# Shaping a minibinder against a DUF484 protein

The target was a DUF484 domain-containing protein from Cereibacter changlensis, possibly represented here by a single domain. Its binding site was mostly helical, with nonpolar side chains lying among charged and polar ones.

Target sequence: MQDNEEIRDRLRSTLGEIPTALLPLIERHQDNLRLLVETLNRAGHPPDVVRESVRDLMAAHENDILAALDGMESK

Starting minibinder, 93 residues: MEEEAFISAEDILKEYLEEMMKLIARLLKKLKKAIEKGSSSSAKSFIIVIKSAIYQFYIIMEDVEVNRVFNDLLKEDLEKLISAFEKLEKKVK

The predicted pose of the binder on its target:
Amino acid sequence: MQDNEEIRDRLRSTLGEIPTALLPLIERHQDNLRLLVETLNRAGHPPDVVRESVRDLMAAHENDILAALDGMESK
Amino acid sequence: MEEEAFISAEDILKEYLEEMMKLIARLLKKLKKAIEKGSSSSAKSFIIVIKSAIYQFYIIMEDVEVNRVFNDLLKEDLEKLISAFEKLEKKVK
């Protein structure tokens, strides 16, 4: 679907300036998600384990976001 | 799925995208609170993070093999969240 790819590129271009404080956590989160998908997919985990693992990933990401926000408020 | 005991990558990413929608909604609540408190600096920080989260959501949705199904089901919900965000962003600036 070329429409979706075009929208994706426009959004990426709009967010081209990401504050330094957010870059590490964004990249870390993407890496953690990729690793989680590979690990759970290969291991054949039950749906409940997958759901809990995803929620744990999101909780860690949210904590990182909140910590970064505190830093940005202080400059 | 239970018969095979396998969870596909698309099922894992489906769970992730649902949780990401919840995170964006929680961040919107925090932005709303920052606006109500008159904390312009905090509100601007939440705006940036919410934009990044929406962008991450969209990129991941485009990369999953099930983007067609997710696009049909979650696109409406995401558009509602974006609309709510845009209304809040307008109040900060």

All structures and outcomes here were computed from models of the interface, and none was measured. Each round changed the best design so far, called the reference, which at first was the starting minibinder. Target residues are always labelled as such, and all others belong to the binder.

## Round 1: S8Y

S8, in the loop before helix 1, only grazed target N41. With tyrosine there, predicted binding was stronger, and this design became the reference. Y8 rested against target L33 and V37, probably covering nonpolar surface that serine was too small to reach. Nearby, D11 gained a hydrogen bond to target H45, while E15 lost its salt bridge to target R51.

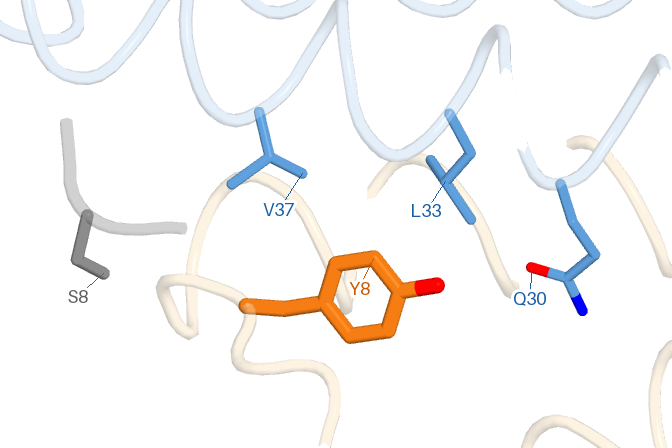
S8Y near target Q30, L33 and V37, with the old binder laid onto the new pose, the old side chain gray, the new one orange and target residues blue. In every panel, a dashed line is a polar contact in that particular model; a bond that most other predictions lack is treated as absent in the text.

## Round 2: Y58F and V64Q

Y58 in helix 2 lay against target R8, L11, R12 and L15, while V64 in helix 3 had no lasting contact. Predicted binding hardly moved, so the reference stayed. F58 kept those partners except target R12, and Q64 found none. The ring seemed to matter more than its hydroxyl.

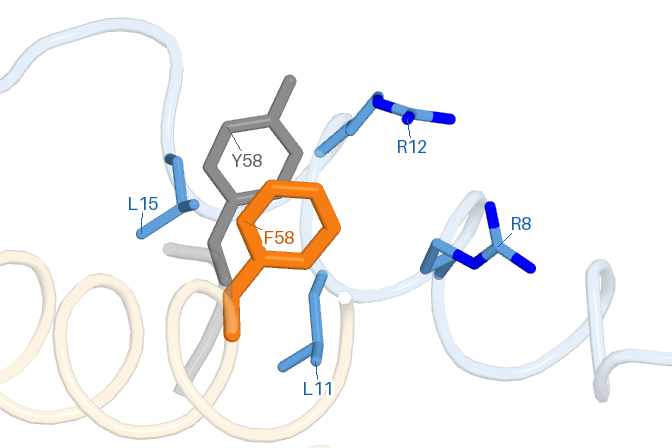
Y58F beside target R8, L11, R12 and L15.

## Round 3: F6H and I54A

Loop residue F6 brushed target R34, and I54 in helix 2 touched target L11 and L15. The pair left predicted binding about the same and was dropped. H6 skimmed target V37, and A54 only just reached target L15, suggesting that the isoleucine's contacts contributed little.

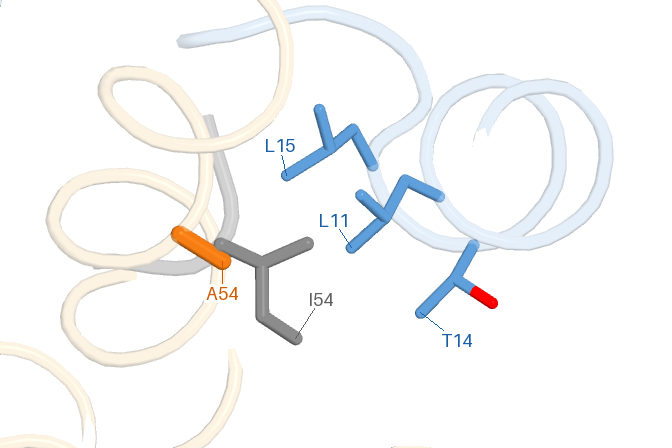
I54A with target L11, T14 and L15.

## Round 4: K30R

K30 in helix 1 had no consistent partner in the reference. Arginine made no real difference to predicted binding and was not kept. R30 lightly touched target L66, so the change probably just exchanged positive side chains at the rim of the interface.

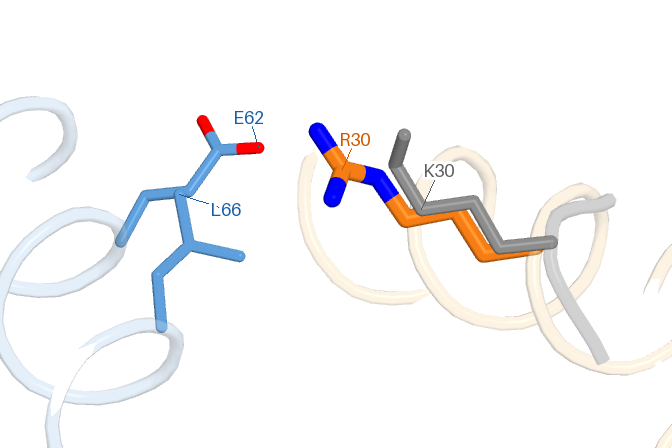
K30R near target E62 and L66.

## Round 5: F6Y, R26E, S45A and E86N

R26 in helix 1 formed a salt bridge with target E62. E86 in helix 4 paired with target R10 and hydrogen-bonded to target T14. F6 grazed target R34, and S45 in helix 2 grazed target L69 and M72.

Predicted binding became much weaker, and the reference stood. The pose shifted, Y6 and N86 had no stable contacts, and A45 remained marginal. E26 put a negative charge beside target E62. That repulsion and the loss of the E86 interactions were plausible causes, though neither was tested alone.

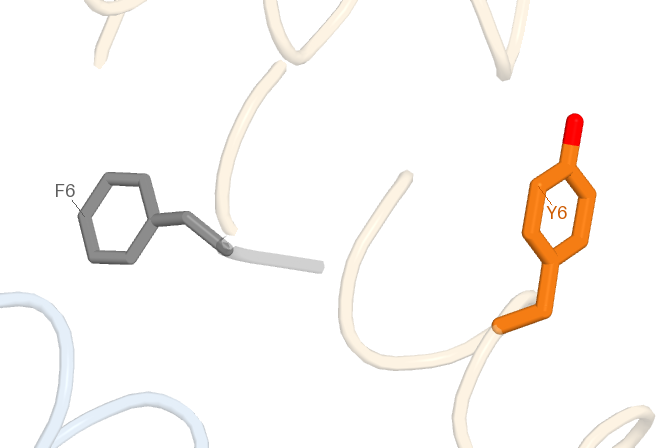
F6Y, with the old binder laid onto the new pose and no target residue near enough to draw.

## Round 6: I12V, E15Y, R26Q and F85Y

In helix 1, I12 sat against target V37, L40 and H45, E15 lay along target V50, R51 and V54, and R26 paired with target E62. F85 in helix 4 touched target T14.

The variant was discarded for much weaker predicted binding. Y15 and Y85 kept the old partners, and V12 traded target H45 for target V50. Q26 lost the salt bridge, and D11 let go of target H45. Several losses may have added up, but the contacts singled out no cause.

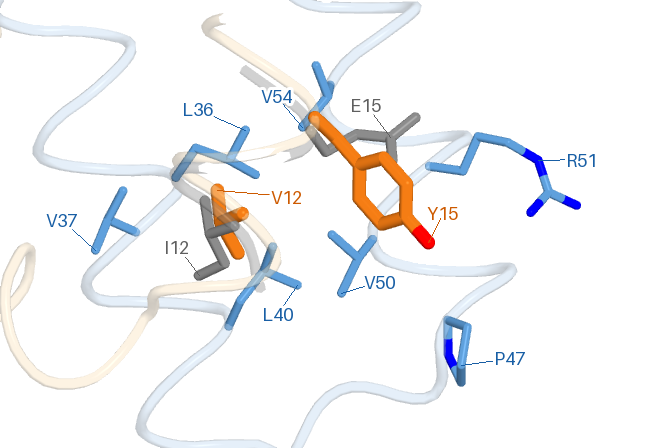
I12V and E15Y among target V37, L40, V50, R51 and V54.

## Round 7: I12K and E19Q

I12 occupied the patch formed by target V37, L40 and H45, and E19, further along helix 1, touched target V54 and M58. Binding was predicted to be far weaker, and neither change was kept. No reliable pose emerged, so new contacts could not be read. Placing a charged lysine in a largely nonpolar patch was a likely cost, although E19Q may have contributed.

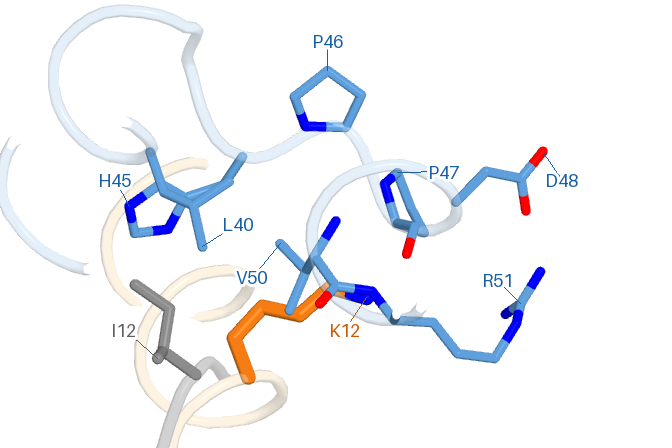
I12K laid onto the earlier design's pose, near target L40, H45, V50 and R51.

## Round 8: E15I, I48K, R68H and I82V

E15 contacted target V50, R51 and V54, and I48 in helix 2 met target L22 and M72. I82 in helix 4 touched target R10, L11 and T14, while R68 in helix 3 had no regular partner.

Predicted binding stayed level, leaving the reference in place. In a shifted pose, I15 kept the same neighbours, K48 met target P19, V82 merely brushed target R10, and H68 stayed free. These positions appeared tolerant, though gains and losses could have cancelled.

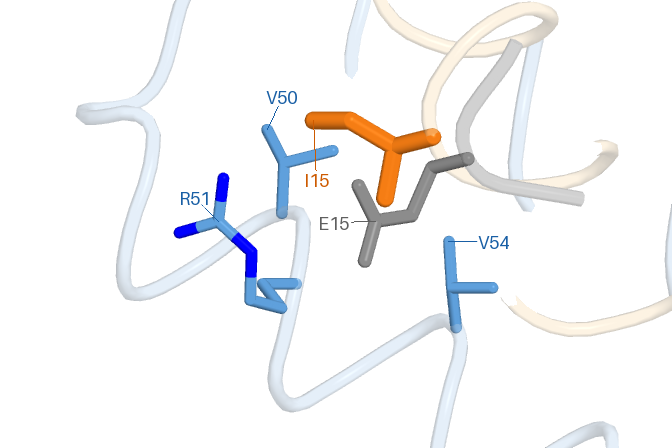
E15I against target V50, R51 and V54.

## Round 9: R26S, F57L, R68V and K75F

R26 bridged to target E62, F57 in helix 2 touched target L11, and K75 in helix 4 touched target I7. R68 made no lasting contact.

There was little change in predicted binding, and the set was not adopted. F75 still met target I7, while S26, L57 and V68 had no steady partners. The R26 salt bridge thus seemed dispensable here, perhaps offset by new contacts such as I60 with target L33.

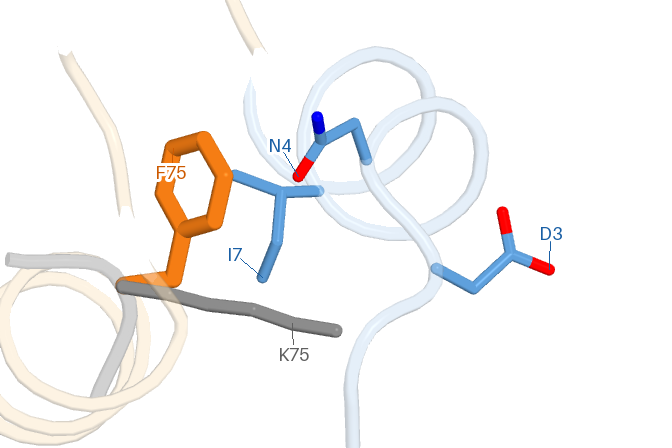
K75F near target D3, N4 and I7.

## Round 10: F6M, I12Y, Y16D and I59K

Y16 in helix 1 hydrogen-bonded to target H29 and nestled against target L33, L57 and M58. I12 contacted target V37, L40 and H45, I59 in helix 2 touched target Q30, and F6 skimmed target R34.

These changes made predicted binding much weaker and were rejected. The binder could not be placed with confidence. Aspartate in the mostly nonpolar surroundings of position 16, or crowding by tyrosine at 12, could have been responsible, but the effects were not separable.

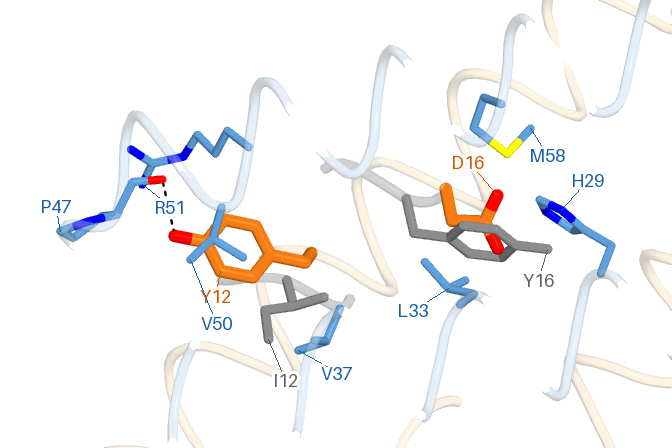
I12Y and Y16D with target H29, L33, V37, V50 and M58.

## Round 11: E19M

E19 lay against target V54 and M58. Methionine gave weaker predicted binding, so glutamate stayed. M19 retained both neighbours and also touched target R55, while elsewhere Y58 lost target L15. The contacts did not clearly explain the result. A negative charge may suit this spot, since E19 had formed a salt bridge with target R55 in the starting design.

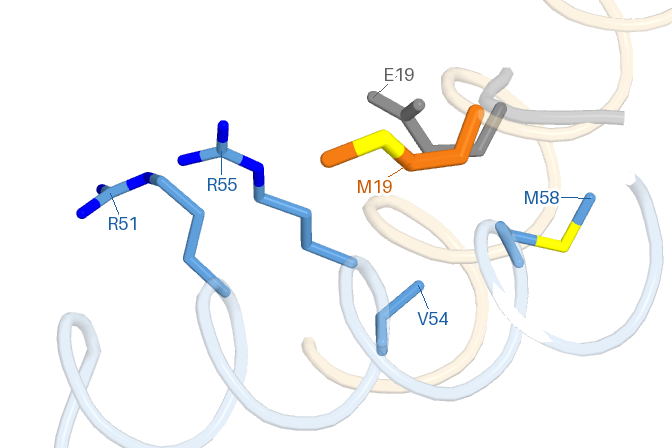
E19M beside target R51, V54, R55 and M58.

## Round 12: I12V and L27M

I12 touched target V37, L40 and H45, and L27, also in helix 1, touched target I65. Predicted binding was comparable to that of the reference, which was retained. V12 settled against target V37 and V50, and M27 grazed target E62. A smaller branched nonpolar residue appeared acceptable at 12, making I12V alone an unlikely explanation for round 6.

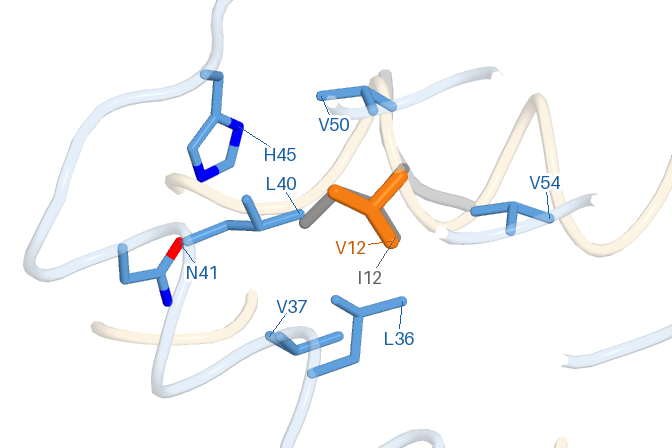
I12V among target V37, L40, H45 and V50.

## Round 13: F6Y, E19M, R26M and N67H

F6 brushed target R34, E19 met target V54 and M58, and R26 paired with target E62. N67 in helix 3 hydrogen-bonded to target N4.

Far weaker predicted binding ruled this combination out. M19 touched target R55 and M58, Y6 had no stable contact, and M26 and H67 kept only glancing contacts in place of the polar bonds. E19M had been harmful alone, and the other losses probably deepened its effect.

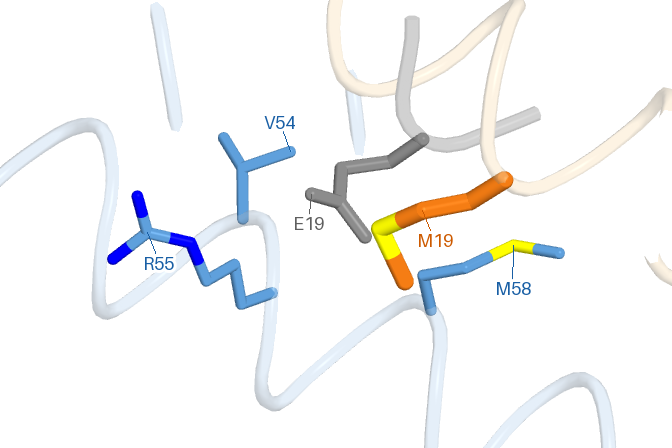
E19M with target V54, R55 and M58.

## Round 14: V49G and Y55K

In helix 2, V49 rested on target I65 and L69, and Y55 on target L15, I18 and I26. Predicted binding grew stronger, and both changes entered the reference.

G49 scarcely reached target L69, while K55 lay along target L15 and I18, presumably using its hydrocarbon stem. Both positions lost contacts, so local packing did not explain the gain. Less bulk may have let the helices settle differently, as Q56 gained a hydrogen bond to target H61 and K30 reached target L66.

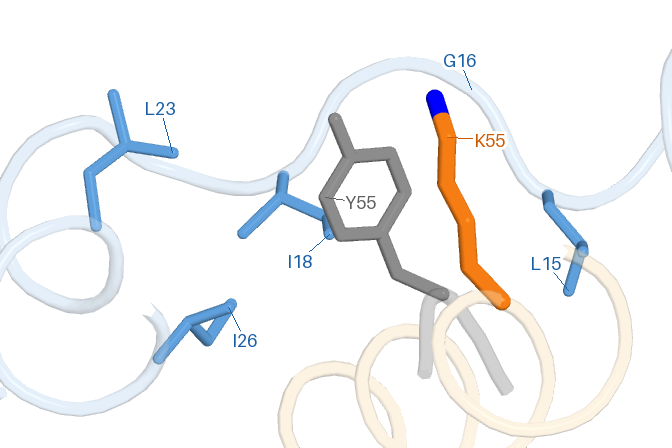
Y55K near target L15, I18 and I26.

## Round 15: E15D and Y58F

In the new reference, E15 touched target V50, R51 and V54, and Y58 touched target R8 and L11. Predicted binding was essentially unchanged, and neither change was carried forward. The shorter D15 reached only target V54, while F58 added target I7. Both positions again seemed to accept some variation.

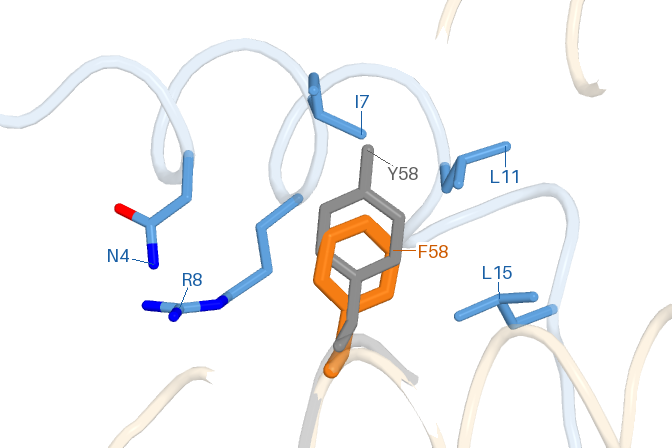
Y58F beside target I7, R8 and L11.

## Round 16: Y16H, S45L, S52V and I82L

Y16 hydrogen-bonded to target H29 and touched target L33, L57 and M58. S45 met target L69, S52 in helix 2 grazed target I18 and L22, and I82 contacted target L11.

The result was stronger predicted binding, and the variant became the reference. V52 fitted among target I18, L22, I26 and I65. L45 reached target M72 and E73, and L82 spanned target R10, L11 and T14. H16 kept the hydrogen bond and target L33 but lost target L57 and M58. Filling the nonpolar hollow at 52 was a plausible benefit, although no change was isolated.

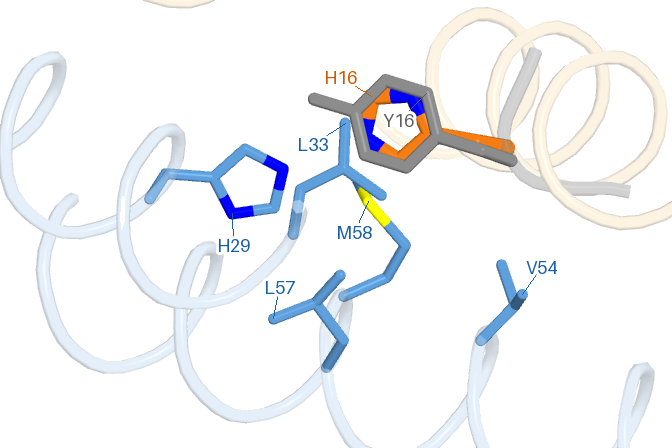
Y16H with target H29, L33, L57 and M58.

## Round 17: A9K, D11N, E15M and N67D

Loop residue A9 touched target V37, and E15 touched target R51 and V54. D11 in helix 1 hydrogen-bonded to target H45, as N67 did to target N4 and R8.

Predicted binding held about steady, so the reference remained. K9 still met target V37, M15 added target V50, and D67 formed a salt bridge with target R8, but N11 lost target H45. These effects may have balanced.

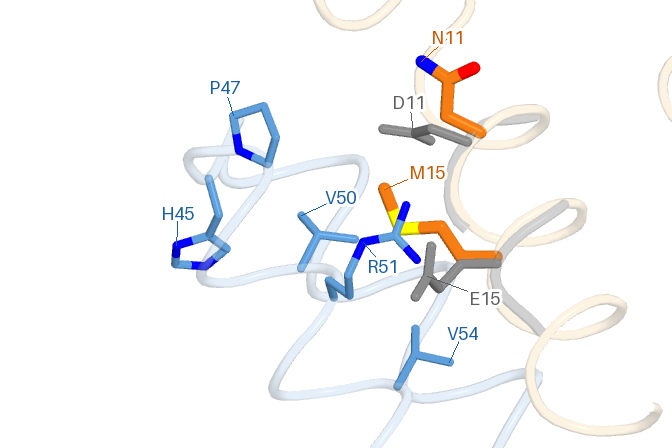
E15M and D11N near target H45, V50, R51 and V54.

## What the predictions favor

The best design came from round 16 and carried S8Y, Y16H, S45L, V49G, S52V, Y55K and I82L. Its predicted binding was much stronger than at the start, and its interface was modelled with confidence.

Final sequence: MEEEAFIYAEDILKEHLEEMMKLIARLLKKLKKAIEKGSSSSAKLFIIGIKVAIKQFYIIMEDVEVNRVFNDLLKEDLEKLLSAFEKLEKKVK

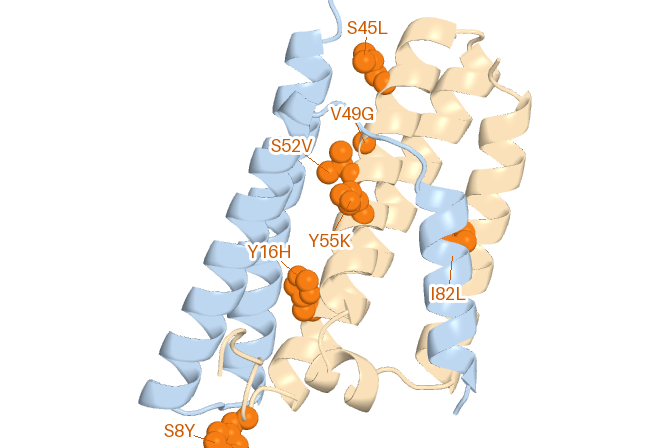
The final complex, with the target pale blue, the binder pale orange and side chains that differ from the start as orange spheres.

In the opening loop, the predictions favor tyrosine over serine at 8. This was the only gain traced to a single change, although Y8 was not among the final model's contacts. Along helix 1, they favor a branched nonpolar residue at 12, facing target V37 and V50, a ring at 16 that can hydrogen-bond to target H29, and glutamate at 19 near target R55.

On helix 2, the favored arrangement has leucine at 45, valine at 52 among target I18, L22, I26 and I65, and glycine at 49 together with lysine at 55. On helix 4, it has leucine at 82 and glutamate at 86 facing target R10 and T14. These preferences rest on grouped changes. Position 15 accepted several side chains, and position 58 accepted either tyrosine or phenylalanine.

The predictions argue directly against methionine at 19. Less certainly, since other changes came with them, they disfavor lysine or tyrosine at 12, aspartate at 16, a negative charge at 26 beside target E62, and removing the charge at 86.